Side-chain substitutions in a minibinder against the ParE protein

A site built mainly from helices, with a short strand beside them, poses a mixed chemical problem. A binder must cover nonpolar side chains, accommodate the charged ones among them and satisfy any backbone groups it buries. The target here was the plasmid stabilization system protein ParE from Desulfomicrobium, and the binder was a 65-residue minibinder with two helices joined by a loop. All structures and effects on binding were computed by structure prediction, not measured.

Target sequence: MLSIKWTPPARQDILEAAKHALEEDPAKAAKLAATIFKAVEQLALFPGSAPPGRIEGTRQLNLPKLPFVIVYKIGFTELHILRILHNSRHPGHQNVP

Starting binder sequence: GEEEEEALSAKLKAAITLLKLIKKLREYSSDEDASPEQRKRIKEYEAKLENFYERTMEEAEKAAQ

Predicted starting complex, target first:
């Protein structure tokens, strides 16, 4: 199992998503956060389970029940979480390398 | 009533879960590469979630009196 590392942009992304969801419904915010964290933990166990992303060296996991994509990179001993992007609000090419 | 108590319980559970999220992110994160602007925004978002937790705890304590 790879160790998990969250980049500053990814940390900002999930916190912003949780804050936005909290404005609608606290239970929705909690469920969103828990779902994303659980998916990240699964990626640490099975890092190759998502297809390559558009940016070289990255992979993208589309969450089946949330409008979010996890952008990550497989390191030697670490899983790097690069971005947590909202599908309908993805503003062009802001994925990390 | 019973519906109000259930709503507060759900809100409290959500607040605890969100606080755990903040703590886990701090453990799994490196701030060494963060810009001052990124650090500011992260702290702002964390503060909003922490404030929600604090207010929810106050509501729960008040309801128990």
């Amino acid at each position: 199992m790879l160790s998990i590392k969250w980049t500053p942009p990814a940390r900002q992304d999930i916190l912003e998503a949780a804050k936005h969801a909290l404005e609608e419904d606290p239970a929705k915010a909690a469920k969103l956060a828990a779902t994303i964290f659980k998916a990240v933990e699964q990626l640490a166990l099975f890092p190759g389970s998502a297809p390559p992303g558009r940016i070289e060296g990255t992979r993208q996991l589309n969450l089946p029940k949330l409008p979010f994509v996890i952008v990550y990179k497989i390191g030697f001993t670490e899983l790097h979480i690069l971005r947590i992007l909202h599908n309908s609000r993805h503003p062009g090419h802001q994925n990390v390398p | 009533g019973e519906e109000e108590e259930e709503a507060l319980s759900a809100k409290l559970k959500a607040a605890i879960t969100l606080l755990k999220l903040i703590k886990k992110l701090r453990e799994y994160s490196s701030d060494e590469d963060a810009s001052p602007e990124q650090r500011k925004r992260i702290k702002e978002y964390e503060a909003k979630l922490e404030n929600f937790y604090e207010r929810t705890m106050e509501e729960a304590e008040k309801a128990a009196q």

Each variant carried substitutions in the binder and was compared with the baseline, the best design up to that point.

The first variant combined L25I, L49V and F52T. Binder Leu25, in the first helix, had packed against target Trp6, Arg11, Ile14, Leu15 and Phe37. In the second helix, Leu49 had met target Ala18 and Lys19, and Phe52 target Leu22 and Pro26. The variant looked like a far worse predicted binder than the baseline and could not be placed reliably. Three β-branched replacements, two of them smaller, may have spoiled the nonpolar fit.

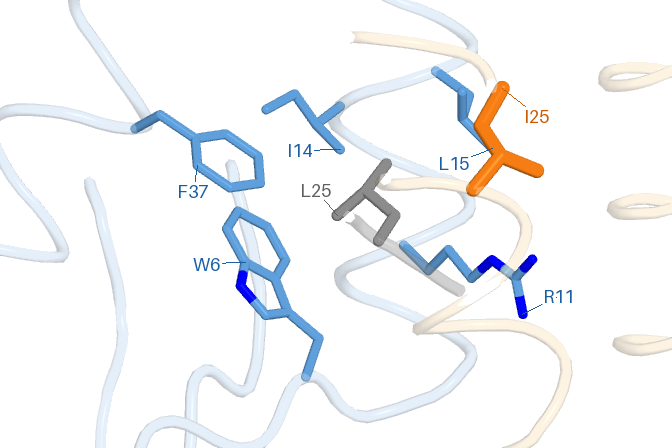
L25I overlaid on the baseline pose, with the old side chain gray, the new one orange, and target Trp6, Arg11, Ile14, Leu15 and Phe37 blue. Each close-up shows one of several predicted models, with close polar atoms joined by dashes; the text goes by what most predictions agree on, which may be fewer bonds.

S29A and Y45F altered binder Ser29, a loop residue against target Arg11, and Tyr45, which lay along target Gln12, Leu15, Glu16 and Lys19 and hydrogen-bonded to Glu16. The predicted effect was stronger binding, and this became the baseline. Both new residues kept their packing partners, and binder Leu18 gained target Leu22. The hydrogen bond was lost, suggesting that the ring mattered more than its hydroxyl, although neither substitution was tested alone.

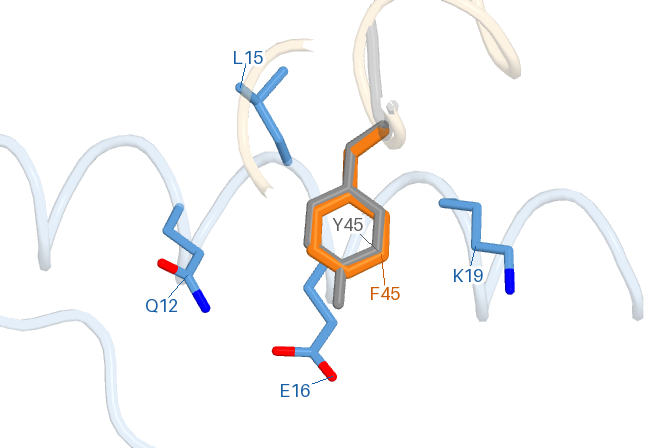
Y45F beside target Gln12, Leu15, Glu16 and Lys19.

K13I, S30I and R41K followed. Binder Lys13 had no persistent contact, Ser30 in the loop hydrogen-bonded to the backbone of target Trp6, and Arg41 rested on target Gln12. Together they lowered predicted affinity sharply, leaving no dependable pose. Isoleucine lacks serine's hydrogen-bonding hydroxyl, which may have contributed.

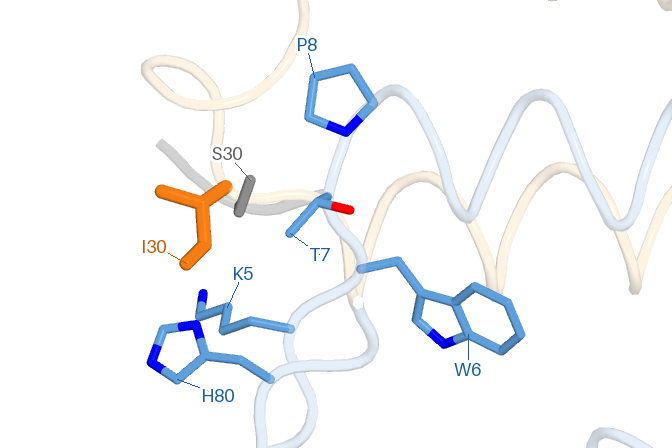
S30I overlaid on the baseline pose near target Lys5, Trp6, Thr7, Pro8 and His80.

The next variant carried L18N, Q38H and F52L. Binder Leu18 had touched target Leu22 and Ala29, Gln38 had grazed target Pro8, Pro9 and Gln12, and Phe52 had covered target Leu22 and Pro26. According to the structural model, binding decreased greatly, and the pose was uncertain. A polar amide and a smaller side chain probably covered this nonpolar patch poorly.

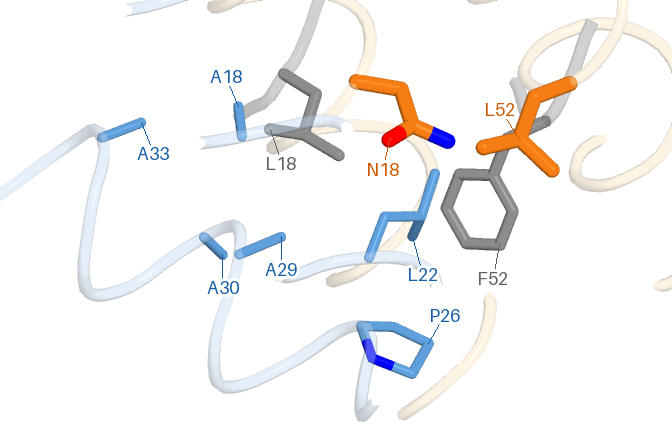
L18N and F52L overlaid on the baseline pose near target Leu22, Pro26 and Ala29.

K24M, Q38V and R41K changed binder Gln38 and Arg41, both neighbors of target Gln12, along with Lys24, which lay on target Phe37 and formed a salt bridge with Glu41. This looked like a much worse binder in the prediction, with no trustworthy placement. Methionine cannot form that salt bridge, but the cause remained unresolved.

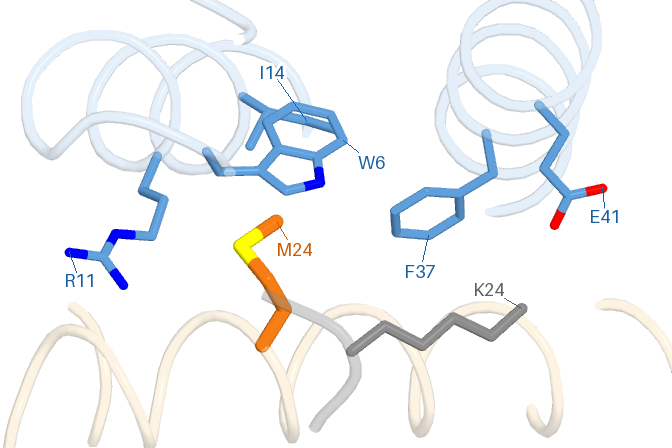
K24M near target Phe37 and Glu41.

R26W, Y28V and D33M came next. Binder Arg26 and Asp33 had only brushed target Arg11 and Pro8, respectively, while Tyr28 packed against target Ile4, Trp6 and Phe37 and made a backbone hydrogen bond with Trp6. The expected effect was far weaker binding, and no reliable complex emerged. Valine's branching may have distorted the end of the first helix, and the other substitutions added potentially exposed nonpolar surface.

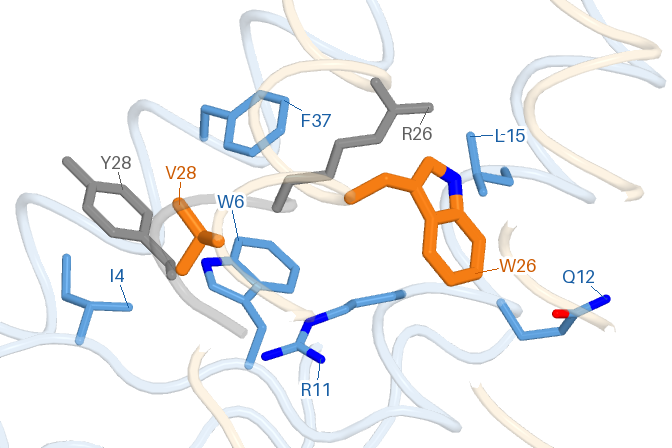
Y28V and R26W with target Ile4, Trp6, Arg11 and Phe37.

L25E, A34I and R41E replaced binder Leu25 in its cluster of target Trp6, Ile14, Leu15 and Phe37, Ala34 against target Pro8, and Arg41 against target Gln12. Predicted affinity fell steeply, without a credible pose. Burying a carboxylate among nonpolar groups was a plausible cost.

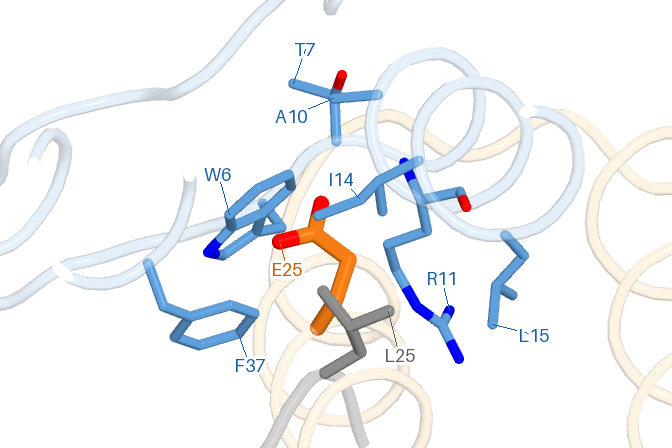
L25E overlaid on the baseline pose among target Trp6, Ile14, Leu15 and Phe37.

L18F, L25V and A34P involved binder Leu25 and Ala34 again, plus Leu18, the partner of target Leu22 and Ala29. The model predicted a large decrease in binding. Binder Phe18 shifted to target Ala18, Ala29 and Ala33, and Pro34 stayed on target Pro8. Val25 reached only target Trp6 and Arg11, and binder Tyr28 and Phe45 lost target Ile4 and Gln12, respectively. Valine appeared too short to fill the cluster.

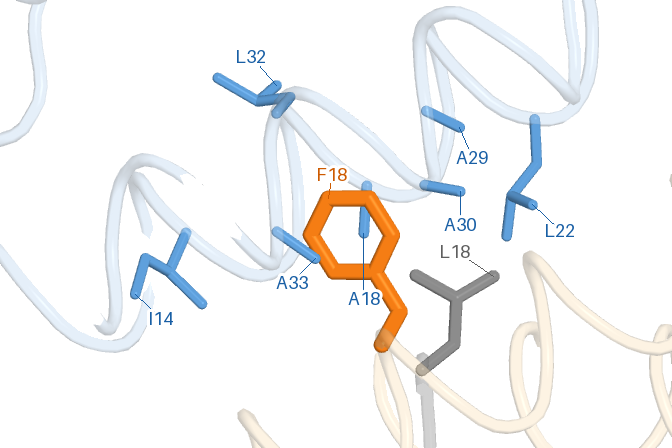
L18F near target Ala18, Leu22, Ala29 and Ala33.

L25F, R26K and E32L altered the same clustered leucine, binder Arg26 at the edge of target Arg11, and Glu32 against target Pro8. The variant was predicted to be a far poorer binder, and its position could not be established. Since smaller, isomeric, charged and larger replacements had all accompanied heavy losses, the site probably suited leucine's particular shape.

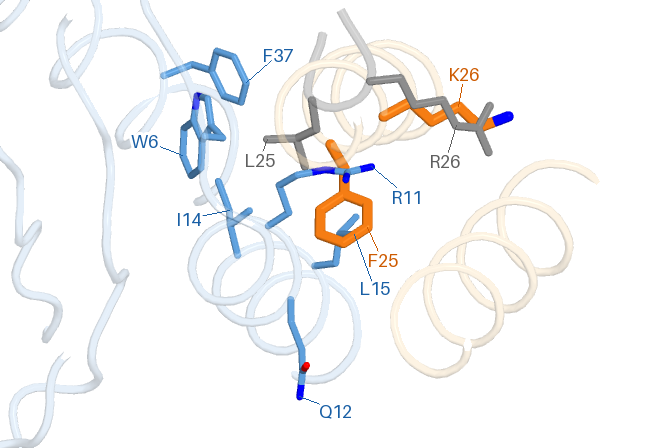
L25F and R26K overlaid on the baseline pose near target Trp6, Arg11, Leu15 and Phe37.

L19I, Y28H and R41K were then combined. Binder Leu19 had no lasting contact, Tyr28 met target Ile4, Trp6 and Phe37, and Arg41 met target Gln12. The computed effect was stronger binding, and all three were carried into the new baseline. Binder His28 kept only the backbone bond to target Trp6, Lys41 kept target Gln12, and Ile19 stayed clear of the target. Binder Ile42 gained target Leu15, while Leu18 lost target Leu22 and Lys24 lost its salt bridge. These contacts did not explain the gain, but R41K was evidently tolerable in this combination.

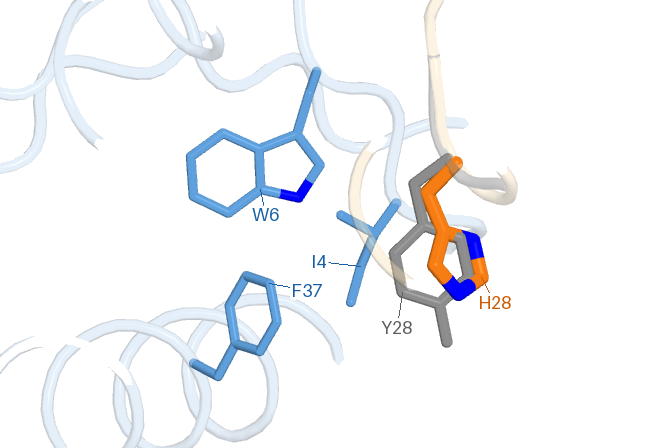
Y28H beside target Ile4, Trp6 and Phe37.

H28F and I42L changed binder His28, backbone-bonded to target Trp6, and Ile42, which packed against target Arg11, Gln12 and Leu15. The pair greatly lowered computed affinity and gave no secure pose. Phenylalanine resembles the previously tolerated tyrosine, so the altered branching at position 42 was a reasonable suspect.

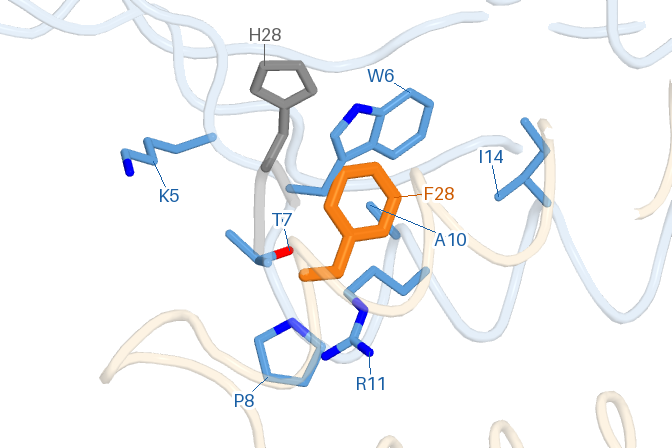
H28F overlaid on the baseline pose near target Trp6, Arg11 and Ile14.

S30I and F52Y replaced binder Ser30, bonded to the backbone of target Trp6, and Phe52, on target Leu22 and Pro26. According to the model, binding decreased. Binder Tyr52 kept both partners. Ile30 retained the backbone-to-backbone bond and packed against target Lys5, Trp6, Thr7 and His80, but the side-chain hydrogen bond vanished, as did binder Glu32's contact with target Pro8. Added contacts, including a salt bridge from binder Glu46 to target Arg11, apparently did not compensate.

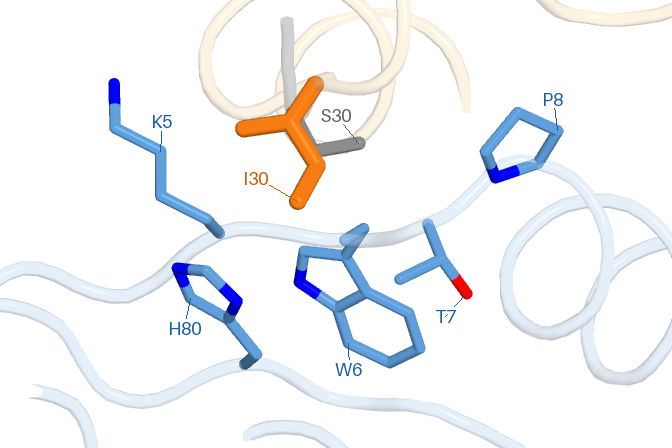
S30I with target Lys5, Trp6, Thr7, Pro8 and His80.

A10I and I42L paired binder Ala10, which had no regular contact, with Ile42, against target Arg11, Gln12 and Leu15. This looked like a much worse predicted binder. Binder Ile10 reached target Ala27, but Leu42 kept only target Leu15. Binder Lys24, Leu25 and His28 gained contacts, while Ser30's side-chain bond and the packing of Glu32 and Glu46 disappeared. Leucine may have changed how the second helix and loop sat.

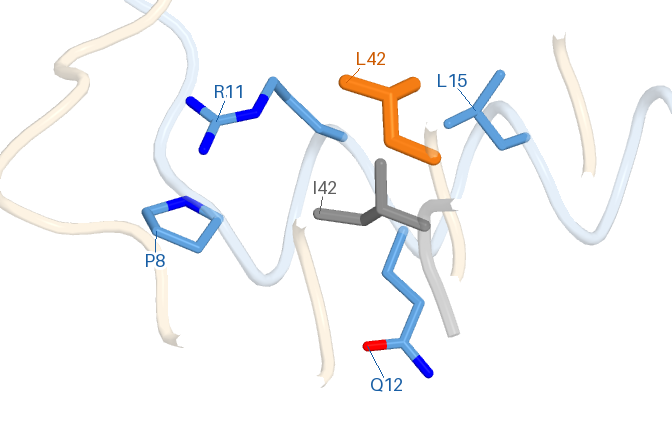
I42L near target Pro8, Arg11, Gln12 and Leu15.

H28S, E32L and F45K altered binder His28 at target Trp6, Glu32 at target Pro8, and Phe45 across target Gln12, Leu15, Glu16 and Lys19. The expected effect was weaker binding. Binder Ser28 kept the backbone bond, Leu32 left the target, and Ser30 lost its side-chain bond. Lys45 still met target Gln12 and Leu15 and formed a salt bridge with Glu16, but lost Lys19. An exposed ion pair was probably a poor exchange for the ring's broad packing.

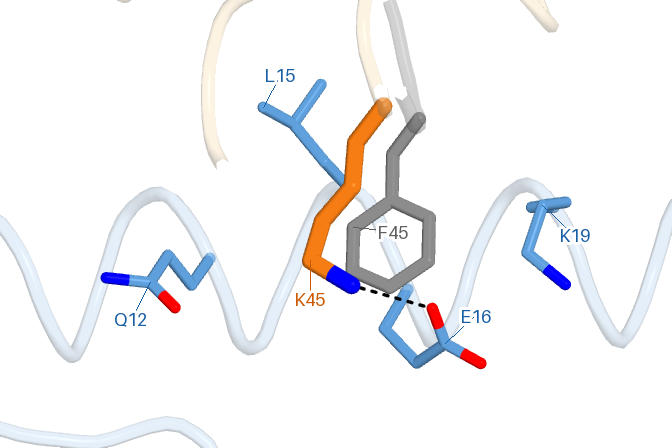
F45K beside target Gln12, Leu15, Glu16 and Lys19.

S30I and M57K changed binder Ser30, the partner of target Trp6, and Met57, which had no sustained contact. They lowered predicted affinity. Binder Lys57 stayed off the target, and Ile30 again traded the side-chain hydrogen bond for packing. Binder Asp31 and Glu46 formed salt bridges with target Arg11, while Glu32 lost target Pro8 and Leu49 lost target Lys19. The repeated decline suggested that this loop position favored serine.

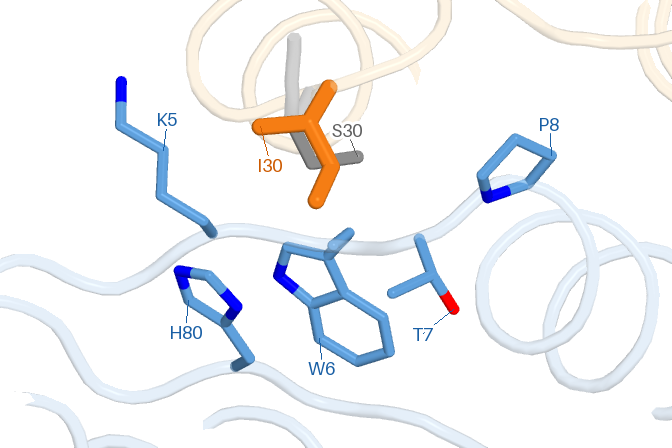
S30I near target Lys5, Trp6, Thr7, Pro8 and His80.

T17L and I42L replaced binder Thr17, against target Ala30, and Ile42, against target Arg11, Gln12 and Leu15. Modelled binding decreased greatly, and the placement was unreliable. Leucine may have crowded target Ala30, but I42L had accompanied a large loss each time it appeared, although never alone.

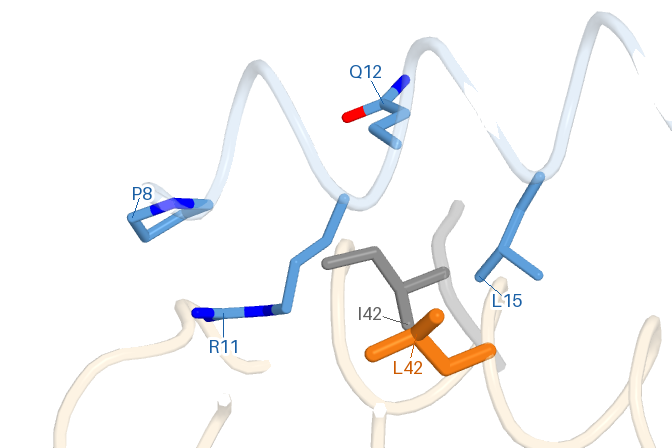
I42L with target Pro8, Arg11, Gln12 and Leu15.

The best design overall carried L19I, Y28H, S29A, R41K and Y45F. It was predicted to bind far better than the starting design, with a confidently modelled interface.

Final binder sequence: GEEEEEALSAKLKAAITLIKLIKKLREHASDEDASPEQRKKIKEFEAKLENFYERTMEEAEKAAQ

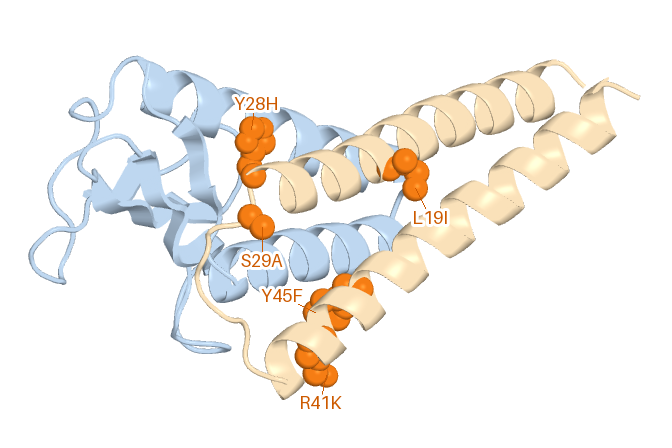
The final complex, with the target pale blue, the binder pale orange and side chains differing from the start as orange spheres.

The predictions favored close nonpolar packing along the target's helices: binder Leu21 and Leu25 against target Ile14 and Phe37, Ile42 and Phe45 around target Leu15, Leu18 on target Ala29, Leu49 on target Ala18 and Lys19, and Phe52 over target Leu22 and Pro26. At the target's strand, they favored backbone hydrogen bonds from binder His28 and Ser30 to target Trp6, reinforced by the serine hydroxyl. Because substitutions came in groups, these preferences remained inferences. They argued against reshaping binder Leu25 or Ile42, putting isoleucine at position 30, shrinking or adding polarity to the residues facing target Leu22, and giving up packing for surface salt bridges.